# Side chains at a nanobody interface with phosphoribosyl-AMP cyclohydrolase

Target, a bacterial phosphoribosyl-AMP cyclohydrolase: MSDNPQEYELDWDVEKRLKLNDAGLVPAIVQADGTNEVLMMAWMDTHALAYTLATRRGTYFSRSRNEYWIKGLTSGNVQEVTGLALDCDGDTVLLTVKQTGGACHTGAHTCFDNDVLL

Starting nanobody (VHH): EVQLVESGGGVVQPGRSLRLSCAASGFPVKARSMHWVRQAPGKGLEWIGNIRTQGKTDYNPSLKSLVTISRDDSTNTLYLQMNSLRAEDTAIYYCARGAGGGSGPSGGPYFDYWGKGTLVTVSS

Residues are numbered sequentially along each chain, not by an antibody scheme. The site combined an acidic stretch near the target's N-terminus, including Tyr8, Glu9, Leu10, Asp11 and Asp13, with a helix bearing Leu53 and Ala54.

In the starting design, the binder's CDR1 loop lay along target Tyr8, Glu9 and Asp11. In CDR2, Arg52 formed salt bridges with target Asp11 and Asp13, and Gln54 reached the helix. CDR3 supplied a backbone hydrogen bond.

All structures and changes in binding described here were computed, not measured. Each variant was made from, and compared with, the best design up to that point, called the reference.

## 1. G101Y

Gly101 in CDR3, whose backbone hydrogen-bonded to that of target Leu10, was replaced by tyrosine. The variant was a poorer predicted binder, and glycine stayed. No reliable placement on the target emerged. A close approach between backbones may leave little room for a ring, or may need a conformation that glycine adopts most easily.

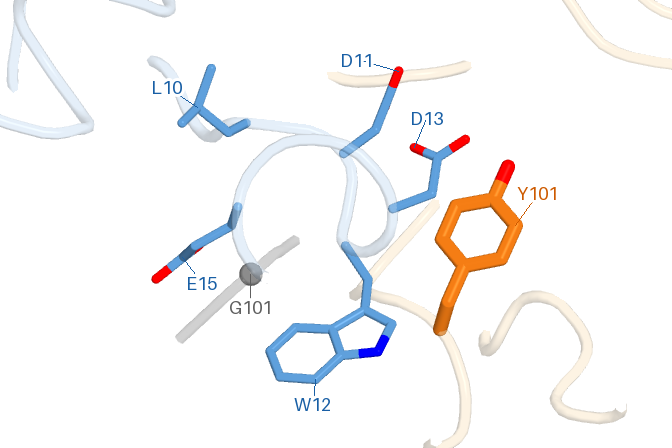
G101Y laid onto the reference pose, with the old side chain in gray, the new one in orange, and target Leu10, Asp11, Trp12, Asp13 and Glu15 in blue. The close-ups each come from a single predicted structure, whose polar contacts are dashed; the discussion ignores those that don't recur across predictions.

## 2. P105M

Further along CDR3, methionine replaced Pro105, which had no consistent contact with the target. The edit was predicted to be harmless but brought no gain, so it was not kept. Methionine found no lasting partner either, which probably explains the indifference.

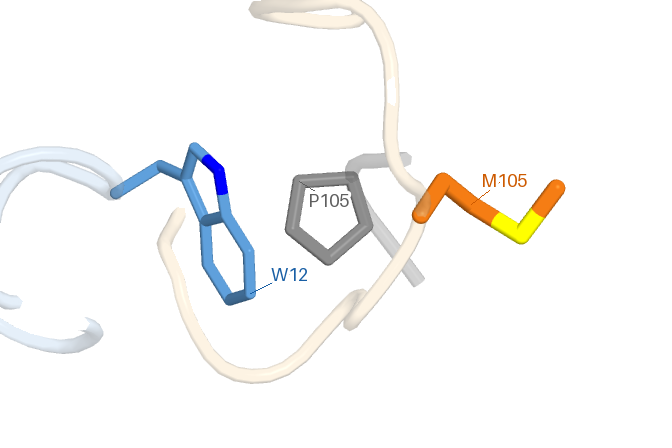
P105M, shown with target Trp12.

## 3. A31V

Ala31 in CDR1 rested against target Tyr8 and shared a backbone hydrogen bond with target Glu9. With valine in its place, predicted affinity was much lower, and alanine was retained. The variant's binding position was uncertain. Valine branches right beside the backbone, so it plausibly crowded a spot where the two chains had to lie close.

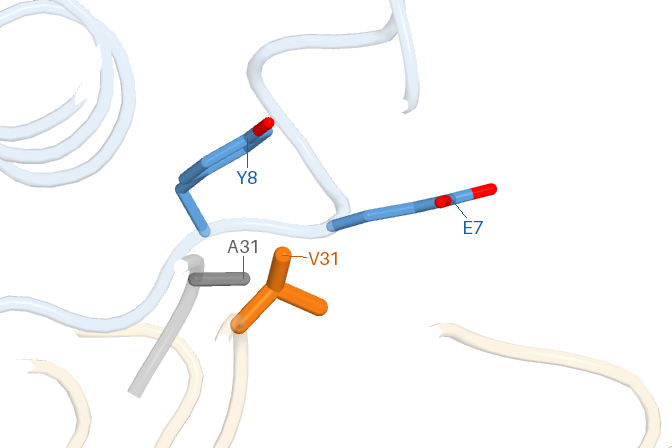
A31V, shown with target Glu7 and Tyr8.

## 4. P105G

Binder Pro105, still without a regular partner on the target, was changed to glycine. Predicted binding was essentially unchanged, and the reference stood. Gly105 only grazed target Trp12. Since both methionine and flexible glycine were tolerated, proline's rigidity seemed to matter little here.

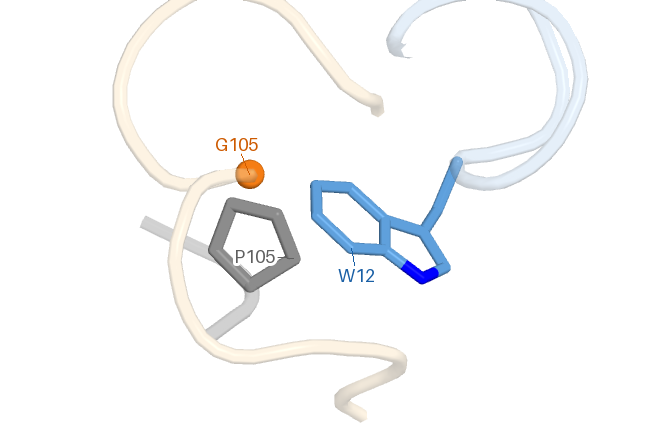
P105G, shown with target Trp12.

## 5. P28V

Valine replaced Pro28, a CDR1 residue in faint contact with target Ser2, Glu7 and Tyr8. The calculation disfavored this edit, and it was dropped. The variant could not be placed with confidence. Such light contacts hardly explain the loss, but proline's ring restricts the backbone and may have helped to shape CDR1.

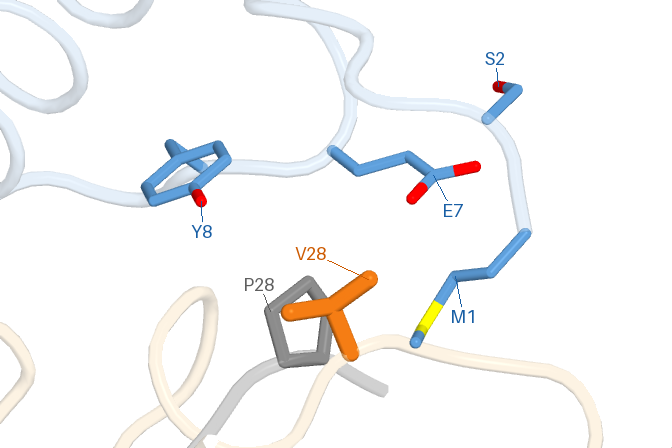
P28V, shown with target Met1, Ser2, Glu7 and Tyr8.

## 6. K30N

Lys30 in CDR1, which lay against target Tyr8 and Ala54, became asparagine. This variant was a better predicted binder and became the reference. Asn30 kept both contacts and added a hydrogen bond to Tyr8, while binder Pro28 settled against target Glu7. A short, neutral amide probably suited this spot better than a long, charged chain, and may have let the loop sit more snugly.

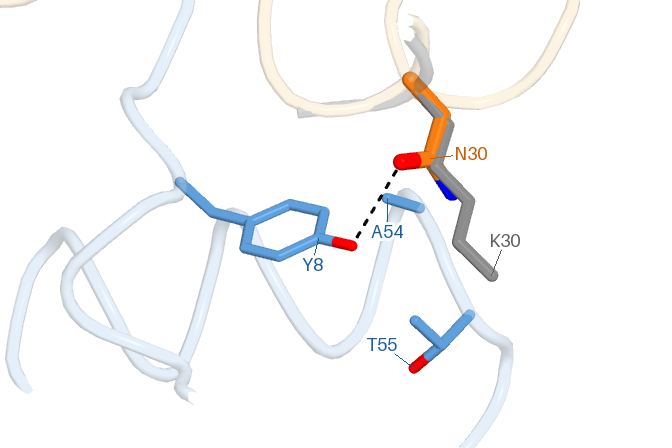
K30N, shown with target Tyr8, Ala54 and Thr55.

## 7. S33K

In the new reference, Ser33 of CDR1 only brushed target Asp11. Changing it to lysine was predicted to diminish binding, so serine remained. Lys33 lay against Asp11, but binder Arg52 lost its salt bridge to that same residue. The two positive side chains apparently competed for one carboxylate. Adding a complementary charge can be costly when the partner is already paired.

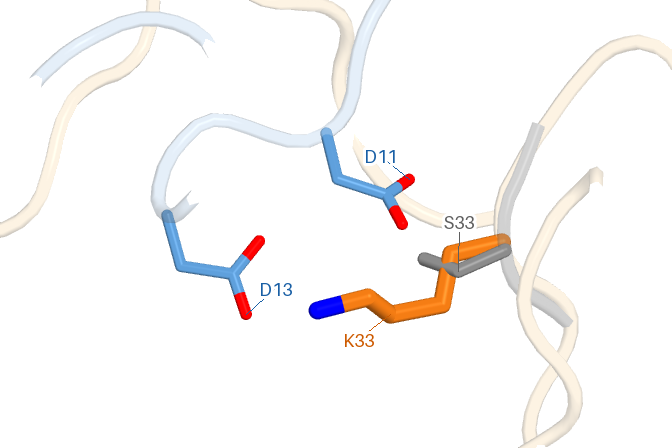
S33K, shown with target Asp11 and Asp13.

## 8. T53M

Thr53 in CDR2, which made only glancing contact with target Glu9, Leu53 and Ala54, was replaced by methionine. The edit was predicted to boost binding and was carried forward with K30N. Met53 nestled among target Leu10, Ala50, Leu53 and Ala54, and binder Asn30 gained a hydrogen bond to the backbone of Ala54. The longer, flexible, nonpolar side chain probably filled a hydrophobic pocket that threonine had left largely empty.

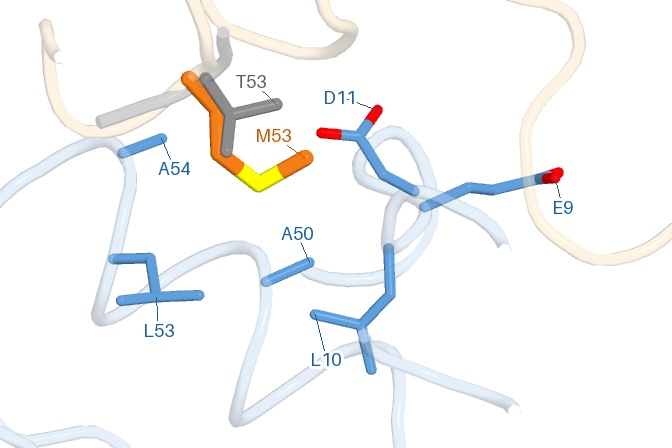
T53M, shown with target Glu9, Leu10, Asp11, Ala50, Leu53 and Ala54.

## 9. M53W

Tryptophan took the place of binder Met53, which contacted target Leu10, Ala50, Leu53 and Ala54. The calculation strongly disfavored the variant, and methionine stayed. There was no dependable model of the complex. Tryptophan is also hydrophobic, but its broad, rigid rings were likely more than the pocket could hold.

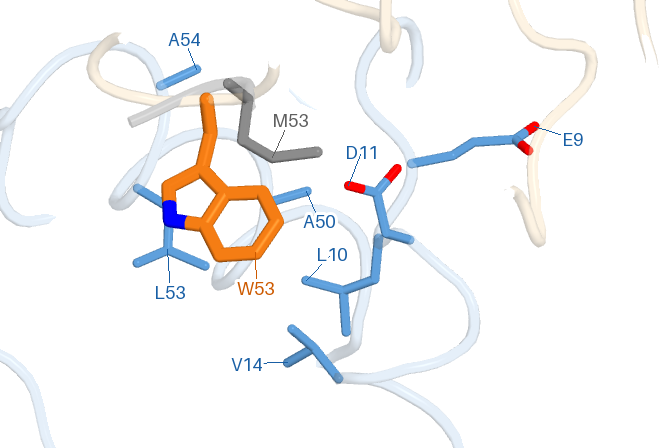
M53W, shown with target Glu9, Leu10, Asp11, Val14, Ala50, Leu53 and Ala54.

## 10. Q54S

Gln54 in CDR2 leaned on target Leu53 and made a backbone-mediated hydrogen bond with target Arg56. Shortening it to serine was predicted to be harmful, and the edit was set aside. Ser54 preserved the hydrogen bond but lost the contact with Leu53. This suggests that glutamine's length mattered, since even a polar side chain can pack through its carbon atoms.

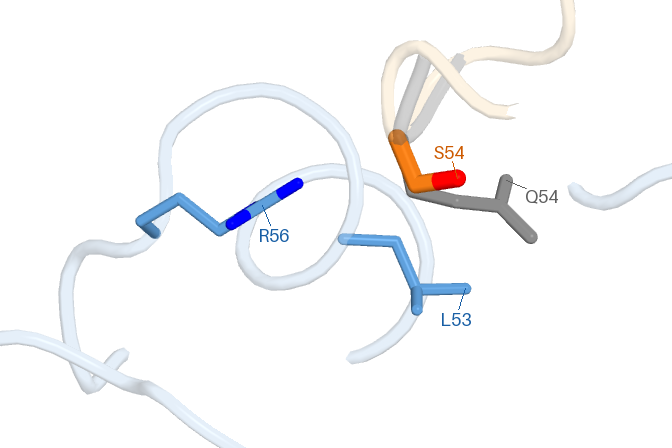
Q54S, shown with target Leu53 and Arg56.

## 11. G104N

Gly104 in CDR3, just within reach of target Trp12, became asparagine. Predicted affinity stayed about level, and the reference was unchanged. Asn104 made no persistent contact with the target, so the faint touch on Trp12 had probably contributed little.

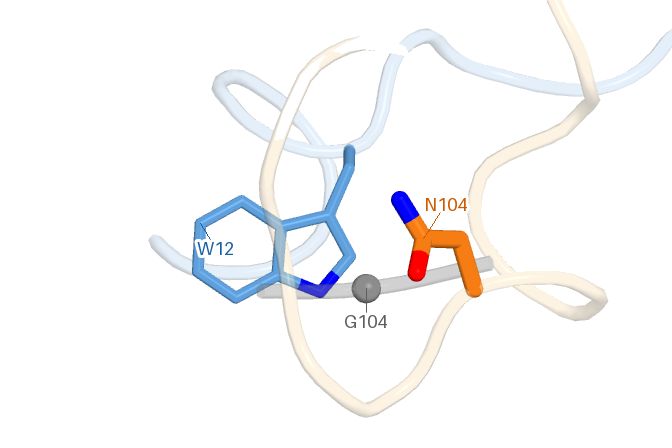
G104N, shown with target Trp12.

## 12. G102R

Arginine replaced Gly102, a CDR3 residue that skimmed target Glu9. The calculation favored this variant, which became the reference. Yet Arg102 held no stable contact with the target, and binder Asn30 lost its hydrogen bond to the backbone of target Ala54. The contacts therefore did not explain the gain. Longer-range attraction to the acidic site is one possibility, and a less floppy CDR3 is another.

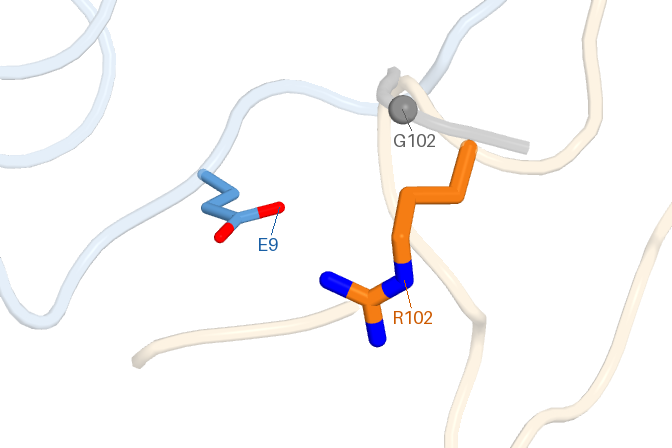
G102R, shown with target Glu9.

## 13. M53I

Binder Met53, still seated among target Leu10, Ala50, Leu53 and Ala54, was changed to isoleucine. The variant was a comparable predicted binder, so methionine was kept. Ile53 held the same contacts except for Ala54, and binder Arg102 came to rest on target Trp12. The pocket appeared to accept another nonpolar side chain of similar size, although the added contact may have offset a small loss.

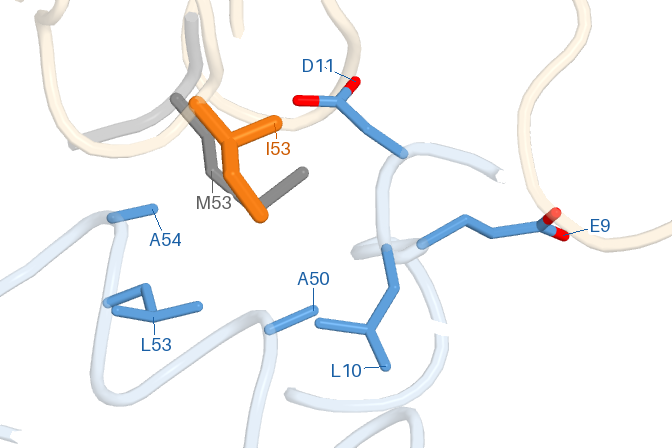
M53I, shown with target Glu9, Leu10, Asp11, Ala50, Leu53 and Ala54.

## 14. M53K

Lysine was substituted for binder Met53 within the same cluster of target leucines and alanines. The result was a far poorer predicted binder and was not carried forward. No trustworthy binding arrangement was found. Lysine resembles methionine in being long and unbranched, so the likely problem was the cost of burying a charge among nonpolar groups, even with acidic residues nearby.

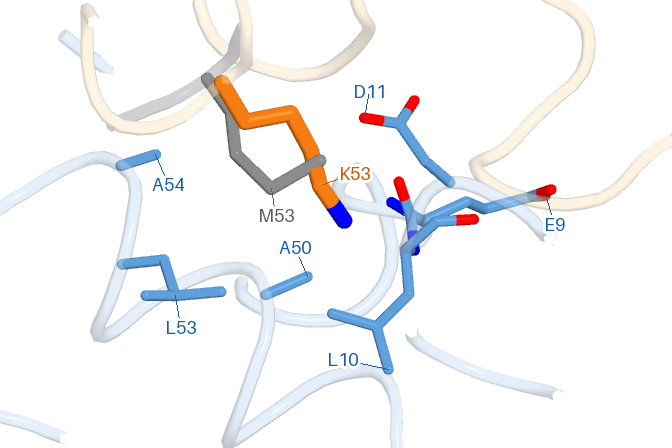
M53K laid onto the reference pose, with target Glu9, Leu10, Asp11, Ala50, Leu53 and Ala54.

## 15. A31Y

Binder Ala31, lying against target Tyr8 and paired with the backbone of target Glu9, was changed to tyrosine. The edit was predicted to diminish binding sharply, and alanine again stayed. How the variant would sit on the target remained unresolved. Together with the valine result, this pointed to a tight space with room for only a very small side chain.

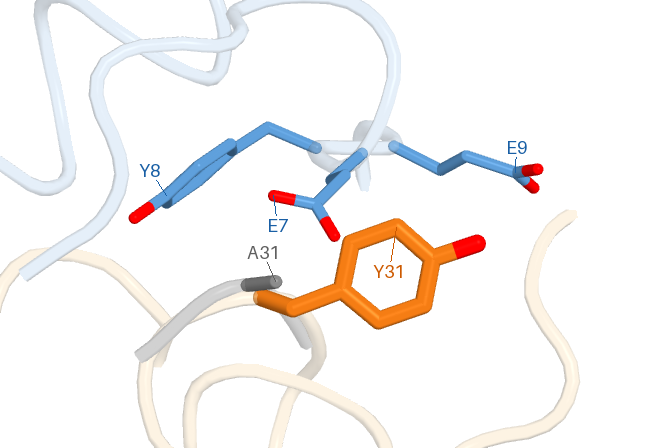
A31Y, shown with target Glu7, Tyr8 and Glu9.

## 16. N30R

Binder Asn30, which hydrogen-bonded to target Tyr8 and touched both Tyr8 and Ala54, was replaced by arginine. Predicted affinity was lower, and asparagine was retained. Arg30 kept those interactions and also reached target Thr55, so lost contacts did not explain the result. Lysine and arginine had each ranked below asparagine, suggesting that a long, positive side chain carried a cost here that a hydrogen bond could not repay.

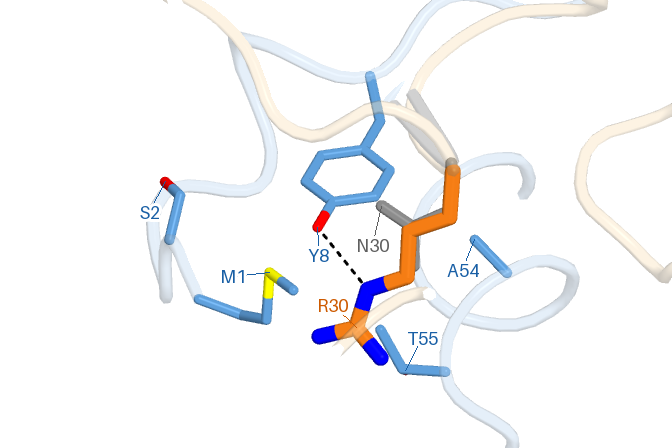
N30R, shown with target Met1, Ser2, Tyr8, Ala54 and Thr55.

## The resulting design

The best design of the series: EVQLVESGGGVVQPGRSLRLSCAASGFPVNARSMHWVRQAPGKGLEWIGNIRMQGKTDYNPSLKSLVTISRDDSTNTLYLQMNSLRAEDTAIYYCARGAGGRSGPSGGPYFDYWGKGTLVTVSS

It carried K30N, T53M and G102R and was a far better predicted binder than the start, with a confidently modelled interface. Among the unedited binder residues, Pro28 now lay against target Glu7 and Tyr8, Arg32 formed a salt bridge with target Glu9, and Pro105 rested on target Trp12.

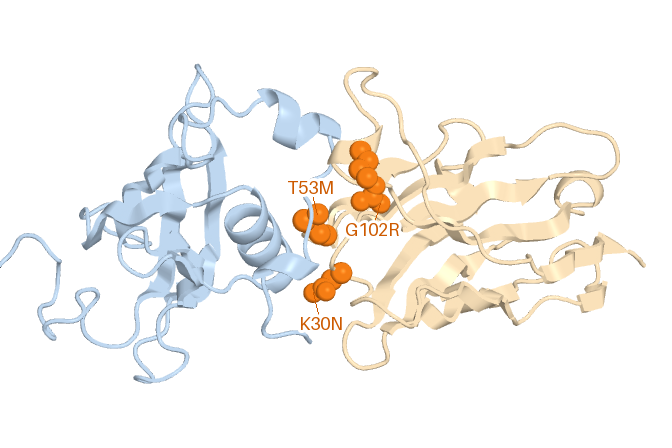
The whole final complex, with the target in pale blue, the binder in pale orange, and the side chains from K30N, T53M and G102R as orange spheres.

## What this target wants from a binder

The predictions favored small binder residues where the backbones met: Ala31 opposite target Glu9, and Gly101 opposite target Leu10. Beside target Tyr8, they preferred proline at binder position 28 and a short, neutral, hydrogen-bonding asparagine at 30.

Against the target's helix, they favored a medium-sized nonpolar side chain at binder position 53, either methionine or isoleucine, with Gln54 long enough to reach target Leu53. The target's acidic Glu9, Asp11 and Asp13 were met by binder Arg32, Ser33 and Arg52, although neither arginine was varied. Arginine was also favored at 102, without a clear structural reason, while 104 and 105 tolerated the edits tried.

The calculation weighed most heavily against larger side chains at binder position 31 and against tryptophan or lysine at 53. It also disfavored tyrosine at 101, valine at 28 and serine at 54. Although the site was acidic, the value of positive charge depended on its placement, and it was predicted to be harmful at binder positions 30, 33 and 53.